The starting design is a 94-residue minibinder modelled against thioredoxin from Massilia.

Target sequence: MQLPGFRLLIVIGAEAWCTRCRTIRPDFDSLAASAKADEIWLWLDVEDHAQFLGDYLPENLPMMLVYDGDKLVSSAFLNNASALRVKSMEPLDYEDKNLLIDPGIRSRLISEDWASE

Starting design: PPEDEIEVDIKLLPEKEYDPEKINFRLTVRYRGKTYSKSGRSAIEDALKVANYEAKFIAVKKLGVPYKNKRVLRRLKRKVIRKAKKVIEEKRRQ

The binder lays its first helix across a site made mostly of target loops. Binder Asp46, Lys49, Val50 and Tyr53 gather around target Trp17, while binder Lys56, Phe57, Val60 and Lys61 surround target Leu57. Salt bridges join binder Asp46 to target Arg22 and binder Lys38 to target Glu59.

All structures and binding changes here come from computer prediction, not laboratory measurement. Each round makes substitutions in the parent, the best binder so far.

## Round 1: Tyr53

Binder Tyr53, on the helix, touches target Trp17, Val46, Leu57 and Leu61 and hydrogen-bonds to the backbone of Pro58. What follows from changing tyrosine 53 to valine?

Result: Predicted binding falls sharply, and the binder has no reliable placement. Valine probably cannot span these hydrophobic residues, and it has no hydroxyl for the hydrogen bond.

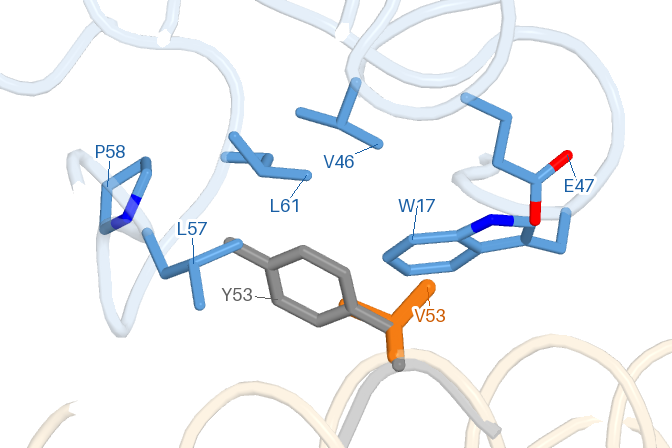
Tyrosine 53 to valine, overlaid on the parent's pose near target Trp17, Leu57 and Pro58, with the old side chain gray, the new one orange and target residues blue. The close-ups each come from a single predicted structure, whose polar contacts are dashed; a bond that most other predictions lack is treated as absent in the text.

## Round 2: Phe57

One helical turn along, binder Phe57 rests against target Leu57, Pro58 and Glu59. How does phenylalanine 57 to glutamate fare?

Result: The substitution is predicted to diminish binding greatly, leaving the pose uncertain. It likely costs nonpolar contact while putting a negative charge beside target Glu59.

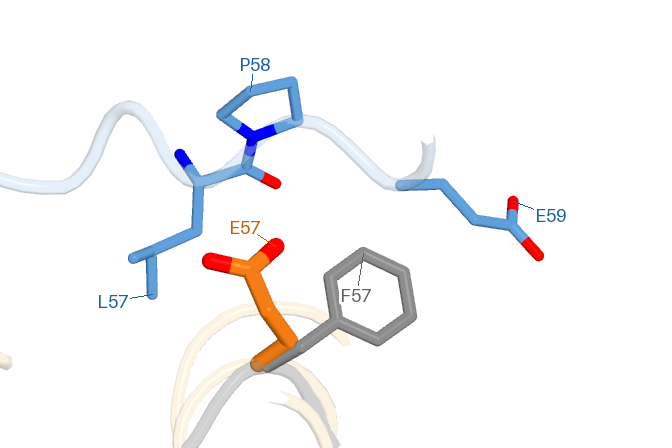
Phenylalanine 57 to glutamate, overlaid on the parent's pose beside target Leu57, Pro58 and Glu59.

## Round 3: Phe57

What about phenylalanine 57 to tyrosine, which adds a hydroxyl to the ring lying against target Leu57, Pro58 and Glu59?

Result: Predicted binding is essentially unchanged, and the parent stays. Tyrosine still meets target Leu57 and Glu59, though not Pro58, so the ring seems to do much the same job.

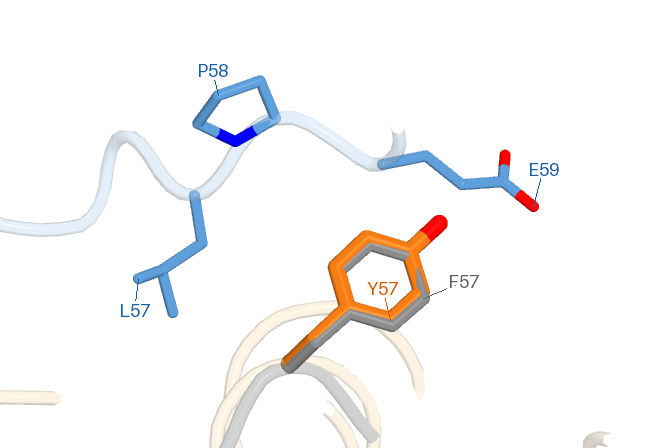
Phenylalanine 57 to tyrosine, with target Leu57, Pro58 and Glu59.

## Round 4: Lys56

Binder Lys56 leans from the helix onto target Leu57. What does lysine 56 to tyrosine do?

Result: A steep loss of binding is predicted, with no dependable pose. A rigid ring may fit poorly where a flexible chain lay, but there are no trustworthy contacts to confirm this.

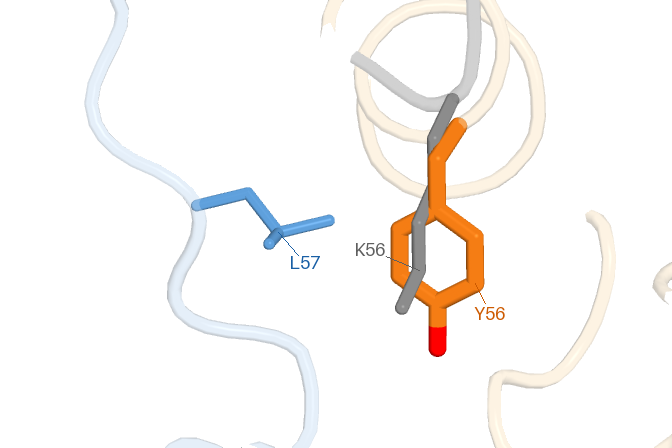
Lysine 56 to tyrosine, with target Leu57.

## Round 5: Lys49

Binder Lys49, also on the helix, touches target Ala16 and Trp17. How does the interface respond to lysine 49 to phenylalanine?

Result: This is predicted to diminish binding. The ring keeps both contacts, and binder Val60 reaches target Asp55, but the salt bridges to target Arg22 and Glu59 disappear. Their loss may outweigh anything the ring adds.

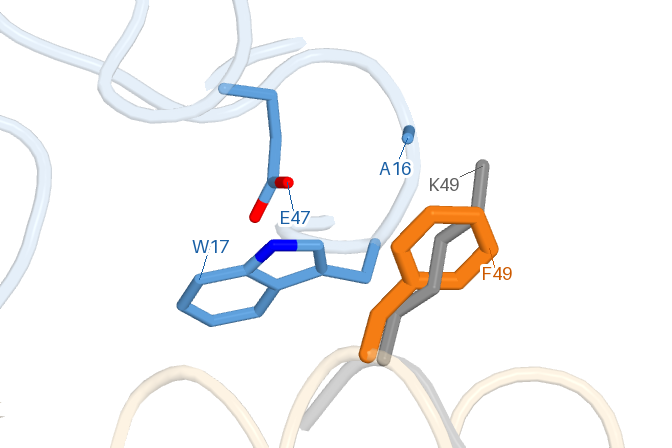
Lysine 49 to phenylalanine, with target Ala16, Trp17 and Glu47.

## Round 6: Arg30 and Phe57

Binder Arg30, on the second strand, has no lasting target contact, while Phe57 meets target Leu57, Pro58 and Glu59. What comes of pairing arginine 30 to threonine with phenylalanine 57 to valine?

Result: The pair is predicted to boost binding and becomes the parent. Thr30 stays clear of the target, and Val57 touches target Leu57 and Glu59. Binder Lys62 replaces Lys38 as the salt-bridge partner of target Glu59, while binder Lys49 loses target Ala16 and binder Tyr53 loses target Val46. The smaller valine may let Lys62 approach, though neither substitution is tested alone.

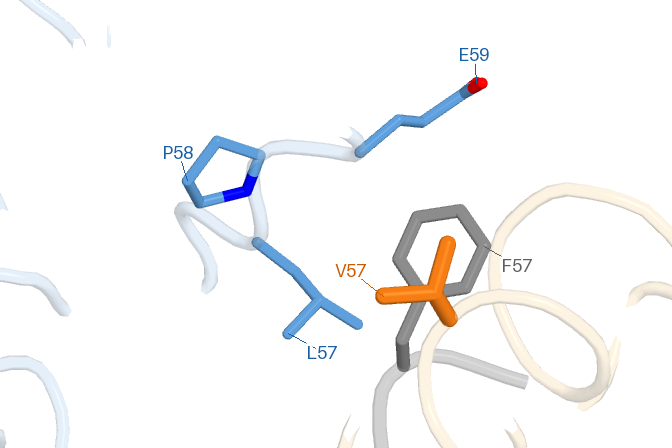
Phenylalanine 57 to valine, with target Leu57, Pro58 and Glu59.

## Round 7: Asp46 and Lys62

On the helix, binder Asp46 touches target Trp17 and pairs with Arg22, and binder Lys62 pairs with target Glu59. What happens with aspartate 46 to leucine plus lysine 62 to histidine?

Result: Modelled binding drops steeply, and no convincing pose emerges. Leucine is uncharged and histidine mostly so, which probably removes both salt bridges. Their separate costs are unknown.

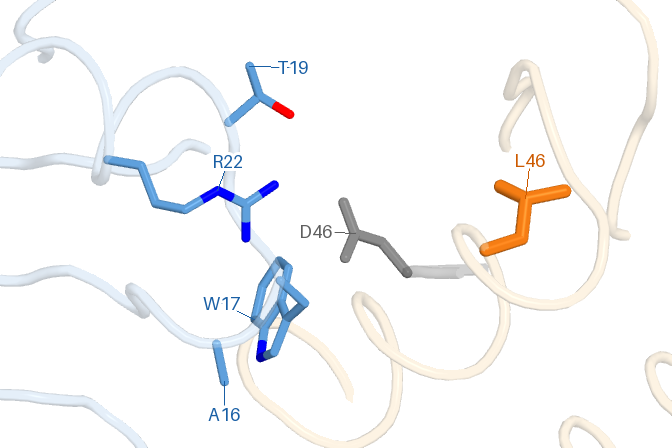
Aspartate 46 to leucine, overlaid on the parent's pose near target Trp17 and Arg22.

## Round 8: Lys16

Binder Lys16 sits in a loop without persistent target contact. Does the charge reversal of lysine 16 to glutamate matter?

Result: Predicted binding holds steady, and the parent is kept. Glu16 is also out of contact, which likely explains the indifference.

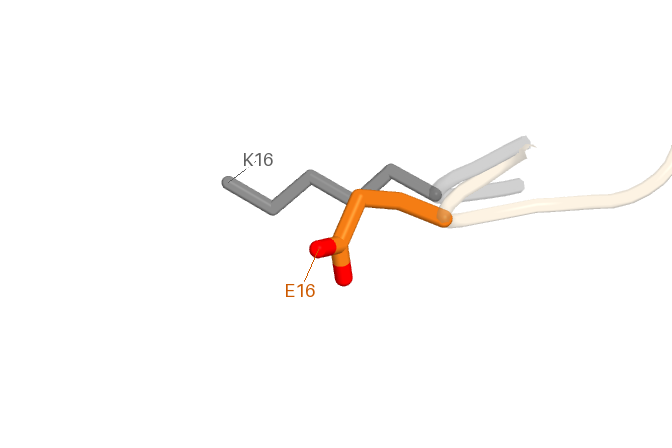
Lysine 16 to glutamate, with no target residue near enough to draw.

## Round 9: Val57 and Lys62

Binder Val57 touches target Leu57 and Glu59, and binder Lys62 bridges to that glutamate. How do valine 57 to leucine and lysine 62 to glutamate fare together?

Result: They are predicted to diminish binding severely. The new leucine touches only target Glu59, and binder Glu62 brings a like charge close to it. Binder Tyr53 gains target Val46 and binder Tyr67 gains target Gly54, but repulsion in place of a salt bridge plausibly dominates. The leucine may contribute too.

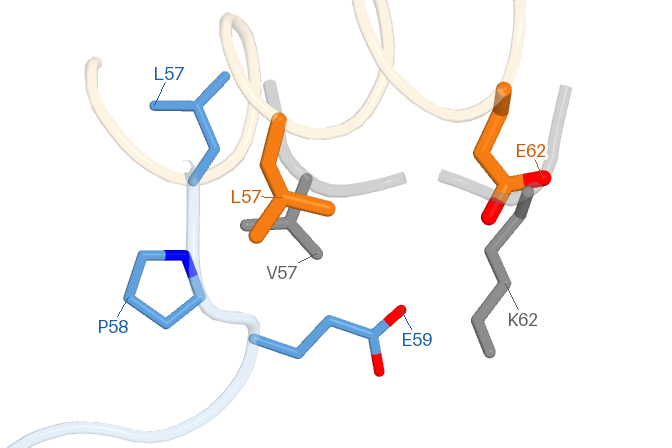
Valine 57 to leucine and lysine 62 to glutamate, with target Leu57, Pro58 and Glu59.

## Round 10: Tyr53

Binder Tyr53 now contacts target Trp17, Leu57 and Leu61 and hydrogen-bonds to the Pro58 backbone. What is the effect of tyrosine 53 to tryptophan?

Result: Binding is expected to be much weaker. Tryptophan keeps the nonpolar contacts and adds target Val46 and Pro58, while binder Tyr67 picks up target Gly54. The hydrogen bond is gone, however, and wider contact apparently cannot replace it.

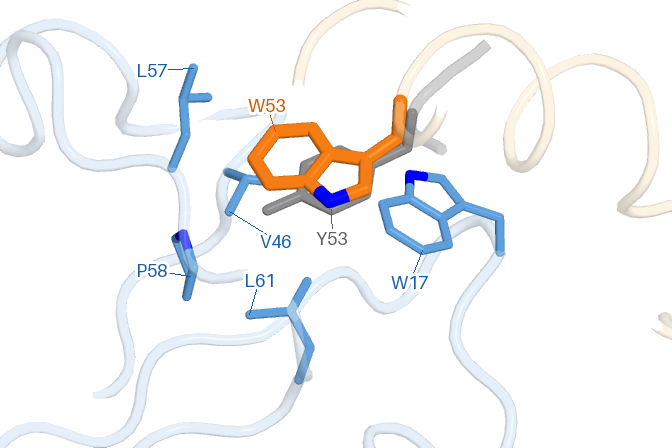
Tyrosine 53 to tryptophan, with target Trp17, Val46, Leu57, Pro58 and Leu61.

## Round 11: Tyr53

Tyrosine 53 to phenylalanine keeps the ring that meets target Trp17, Leu57 and Leu61 and removes the hydroxyl that bonds to Pro58. What follows?

Result: The prediction is a large loss of binding, without a settled pose. Since only the hydroxyl differs, its hydrogen bond is probably what valine and tryptophan also lack.

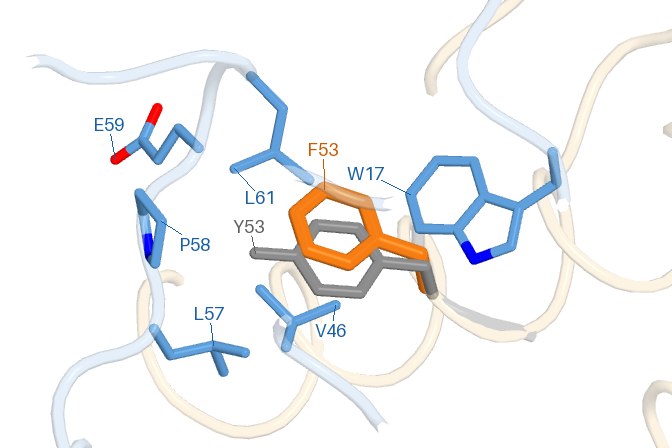
Tyrosine 53 to phenylalanine, overlaid on the parent's pose near target Trp17, Leu57 and Pro58.

## Round 12: Lys62

Binder Lys62 forms the salt bridge with target Glu59. What does lysine 62 to isoleucine do on its own?

Result: It is predicted to diminish binding sharply. Ile62 makes no lasting contact, and binder Val57 loses target Glu59. Binder Lys49, Tyr53 and Val60 gain target Ala16, Val46 and Asp55, respectively, without making up the difference. A positive charge here seems important, consistent with rounds 7 and 9.

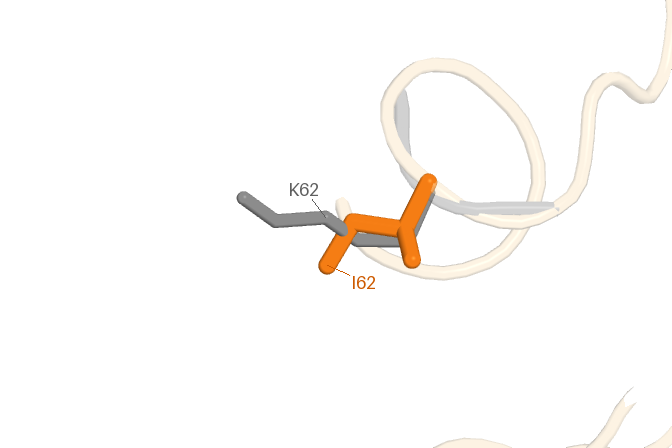
Lysine 62 to isoleucine, with the old binder overlaid on the new pose and no target residue close enough to draw.

## Round 13: Tyr67

Binder Tyr67, in a loop beyond the helix, rests on target Asp55. How does tyrosine 67 to histidine compare?

Result: No real change in binding is predicted, so the parent stands. Histidine keeps the contact, and binder Lys61 gains a hydrogen bond to the backbone of target Leu57. The two polar rings appear to serve about equally.

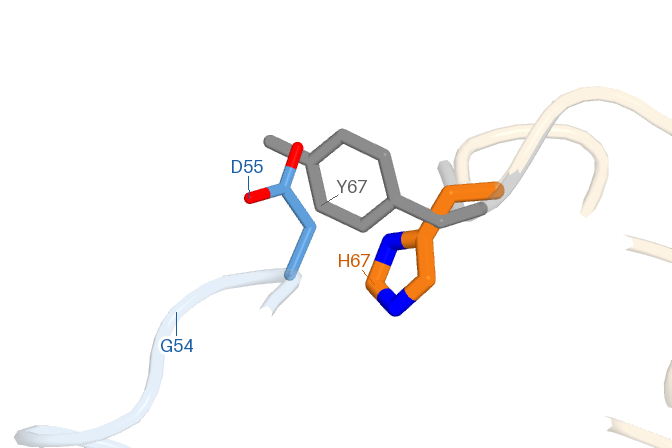
Tyrosine 67 to histidine, with target Gly54 and Asp55.

## Round 14: Tyr67

What if the ring touching target Asp55 loses its hydroxyl, through tyrosine 67 to phenylalanine?

Result: This substitution is predicted to boost binding and is carried forward. Phe67 touches target Gly54 and Leu57 as well as Asp55. A wholly nonpolar ring may settle more readily against this loop and its leucine.

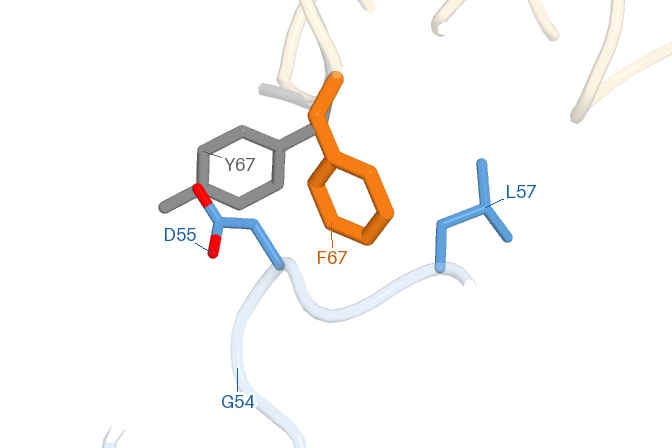
Tyrosine 67 to phenylalanine, with target Gly54, Asp55 and Leu57.

## Round 15: Val57

Binder Val57 lies against target Leu57 and Glu59. What does valine 57 to leucine do by itself?

Result: Predicted binding declines. Leucine keeps both contacts, but binder Lys62 loses its salt bridge to target Glu59. The longer side chain may disturb that pairing, which is also absent with the original phenylalanine.

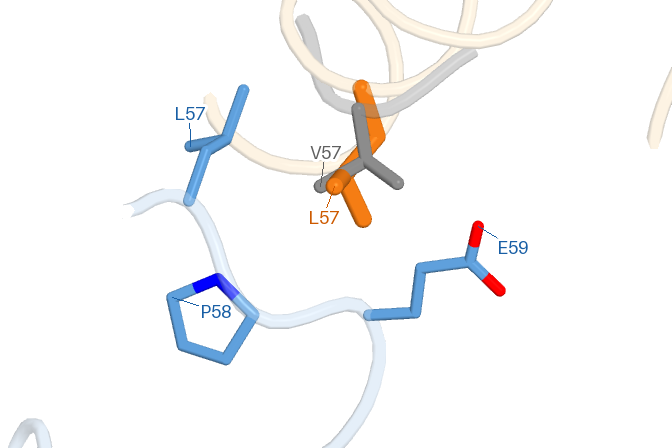
Valine 57 to leucine, with target Leu57, Pro58 and Glu59.

## Round 16: Lys49

Binder Lys49 now touches only target Trp17. What comes of lysine 49 to arginine?

Result: Modelled binding stays level, and the parent is retained. Arginine also lies against target Trp17, so either long, positive side chain seems suitable.

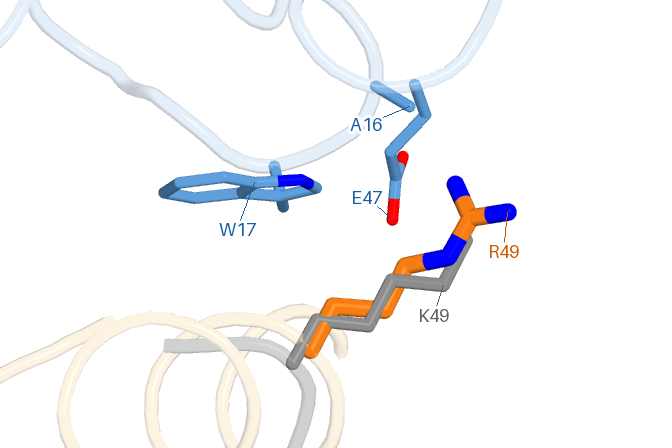
Lysine 49 to arginine, with target Ala16, Trp17 and Glu47.

## Round 17: Ala43

Binder Ala43, on the third strand, makes no consistent target contact. What is the effect of alanine 43 to leucine?

Result: Leucine is predicted to boost binding, giving a new parent. It only grazes target Thr19 and Arg22. It may extend the interface edge or steady the binder, but such faint contact does not clearly explain the gain.

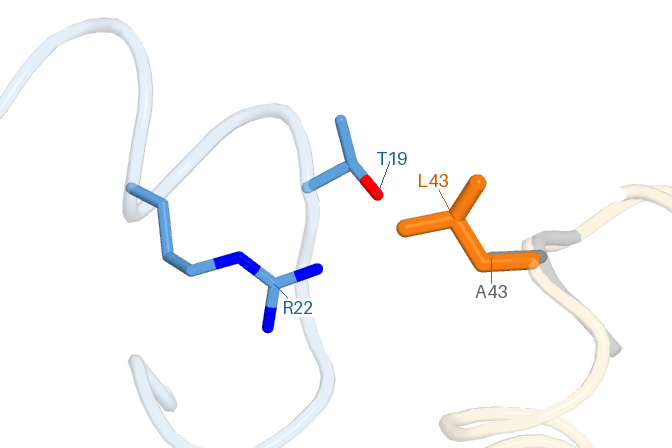
Alanine 43 to leucine, with target Thr19 and Arg22.

## Round 18: Asp46 and Lys56

Binder Asp46 touches target Trp17 and bridges to Arg22, while binder Lys56 touches target Leu57. How does aspartate 46 to glutamate fare alongside lysine 56 to leucine?

Result: Together they are predicted to diminish binding greatly. Both new residues keep the old contacts, including the salt bridge, but binder Lys61 loses its hydrogen bond to the target Leu57 backbone. That hardly accounts for so large a drop, and neither substitution can be singled out.

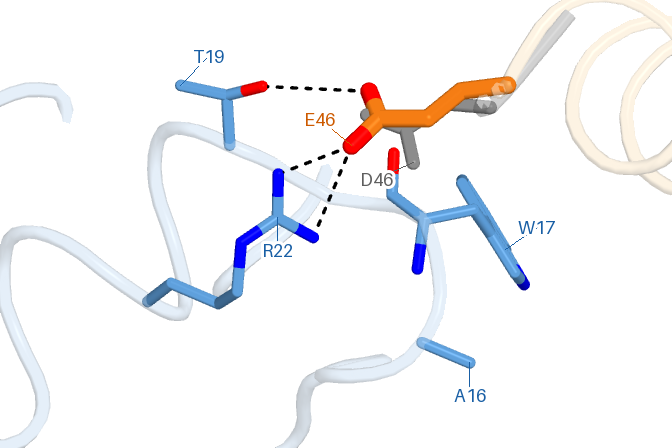
Aspartate 46 to glutamate, with target Ala16, Trp17, Thr19 and Arg22.

## Round 19: Lys49 and Phe67

Binder Lys49 meets target Trp17, and binder Phe67 meets target Gly54, Asp55 and Leu57. What happens with lysine 49 to arginine plus phenylalanine 67 to tyrosine?

Result: Binding is expected to weaken. Arg49 keeps its contact. Tyr67 touches target Gly54 and Asp55 and hydrogen-bonds to the Gly54 backbone, but loses Leu57. Tyrosine is the likelier cause, since arginine alone is neutral in round 16 and this reverses round 14.

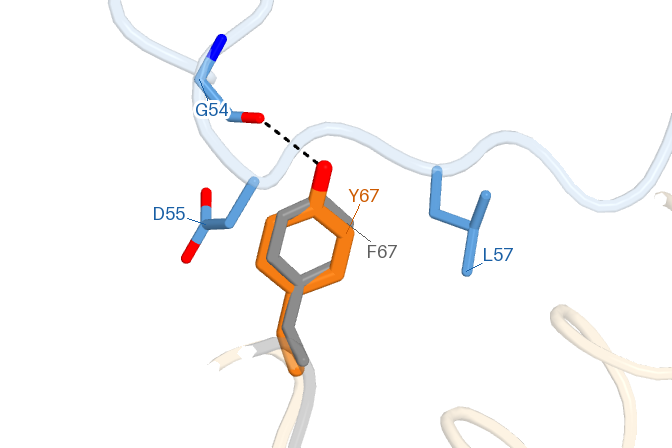
Phenylalanine 67 to tyrosine, with target Gly54, Asp55 and Leu57.

## What the target wants

The best design is the parent from round 17, carrying arginine 30 to threonine, alanine 43 to leucine, phenylalanine 57 to valine and tyrosine 67 to phenylalanine. Its interface is modelled with confidence, and its predicted binding is far better than the starting design's.

Final design: PPEDEIEVDIKLLPEKEYDPEKINFRLTVTYRGKTYSKSGRSLIEDALKVANYEAKVIAVKKLGVPFKNKRVLRRLKRKVIRKAKKVIEEKRRQ

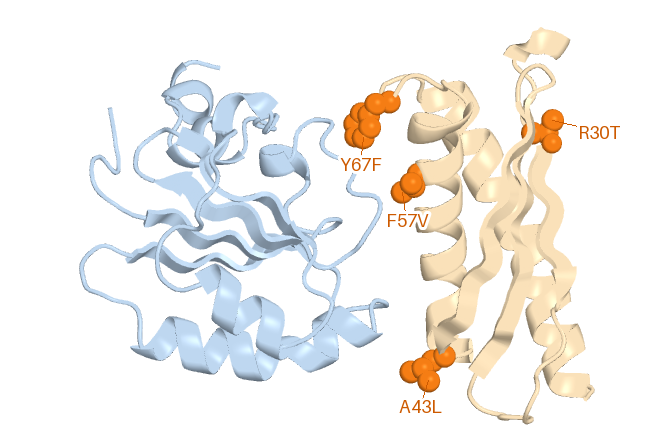
The final complex, with the target pale blue, the binder pale orange and side chains that differ from the start as orange spheres.

The predictions favor tyrosine at binder position 53, with its ring among target Trp17, Leu57 and Leu61 and its hydroxyl available to the Pro58 backbone. Around target Leu57, they favor nonpolar contact from a compact valine at binder position 57 and phenylalanine at 67, alongside binder Lys56, Val60 and Lys61. Target Trp17 is flanked by binder Val50 and a long, positive side chain at 49.

Complementary charges complete the modelled interface: binder Lys62 for target Glu59, and binder Asp46 for target Arg22, although Asp46 is never changed alone. Leucine at binder position 43 is also favored, for less clear reasons.

The predictions argue against replacing binder Tyr53 even with another aromatic residue, placing acids near target Glu59, removing the charge at binder position 62, or putting rings at 49 or 56. Here, extra contact does not appear to repay a lost salt bridge or the lost hydrogen bond to target Pro58.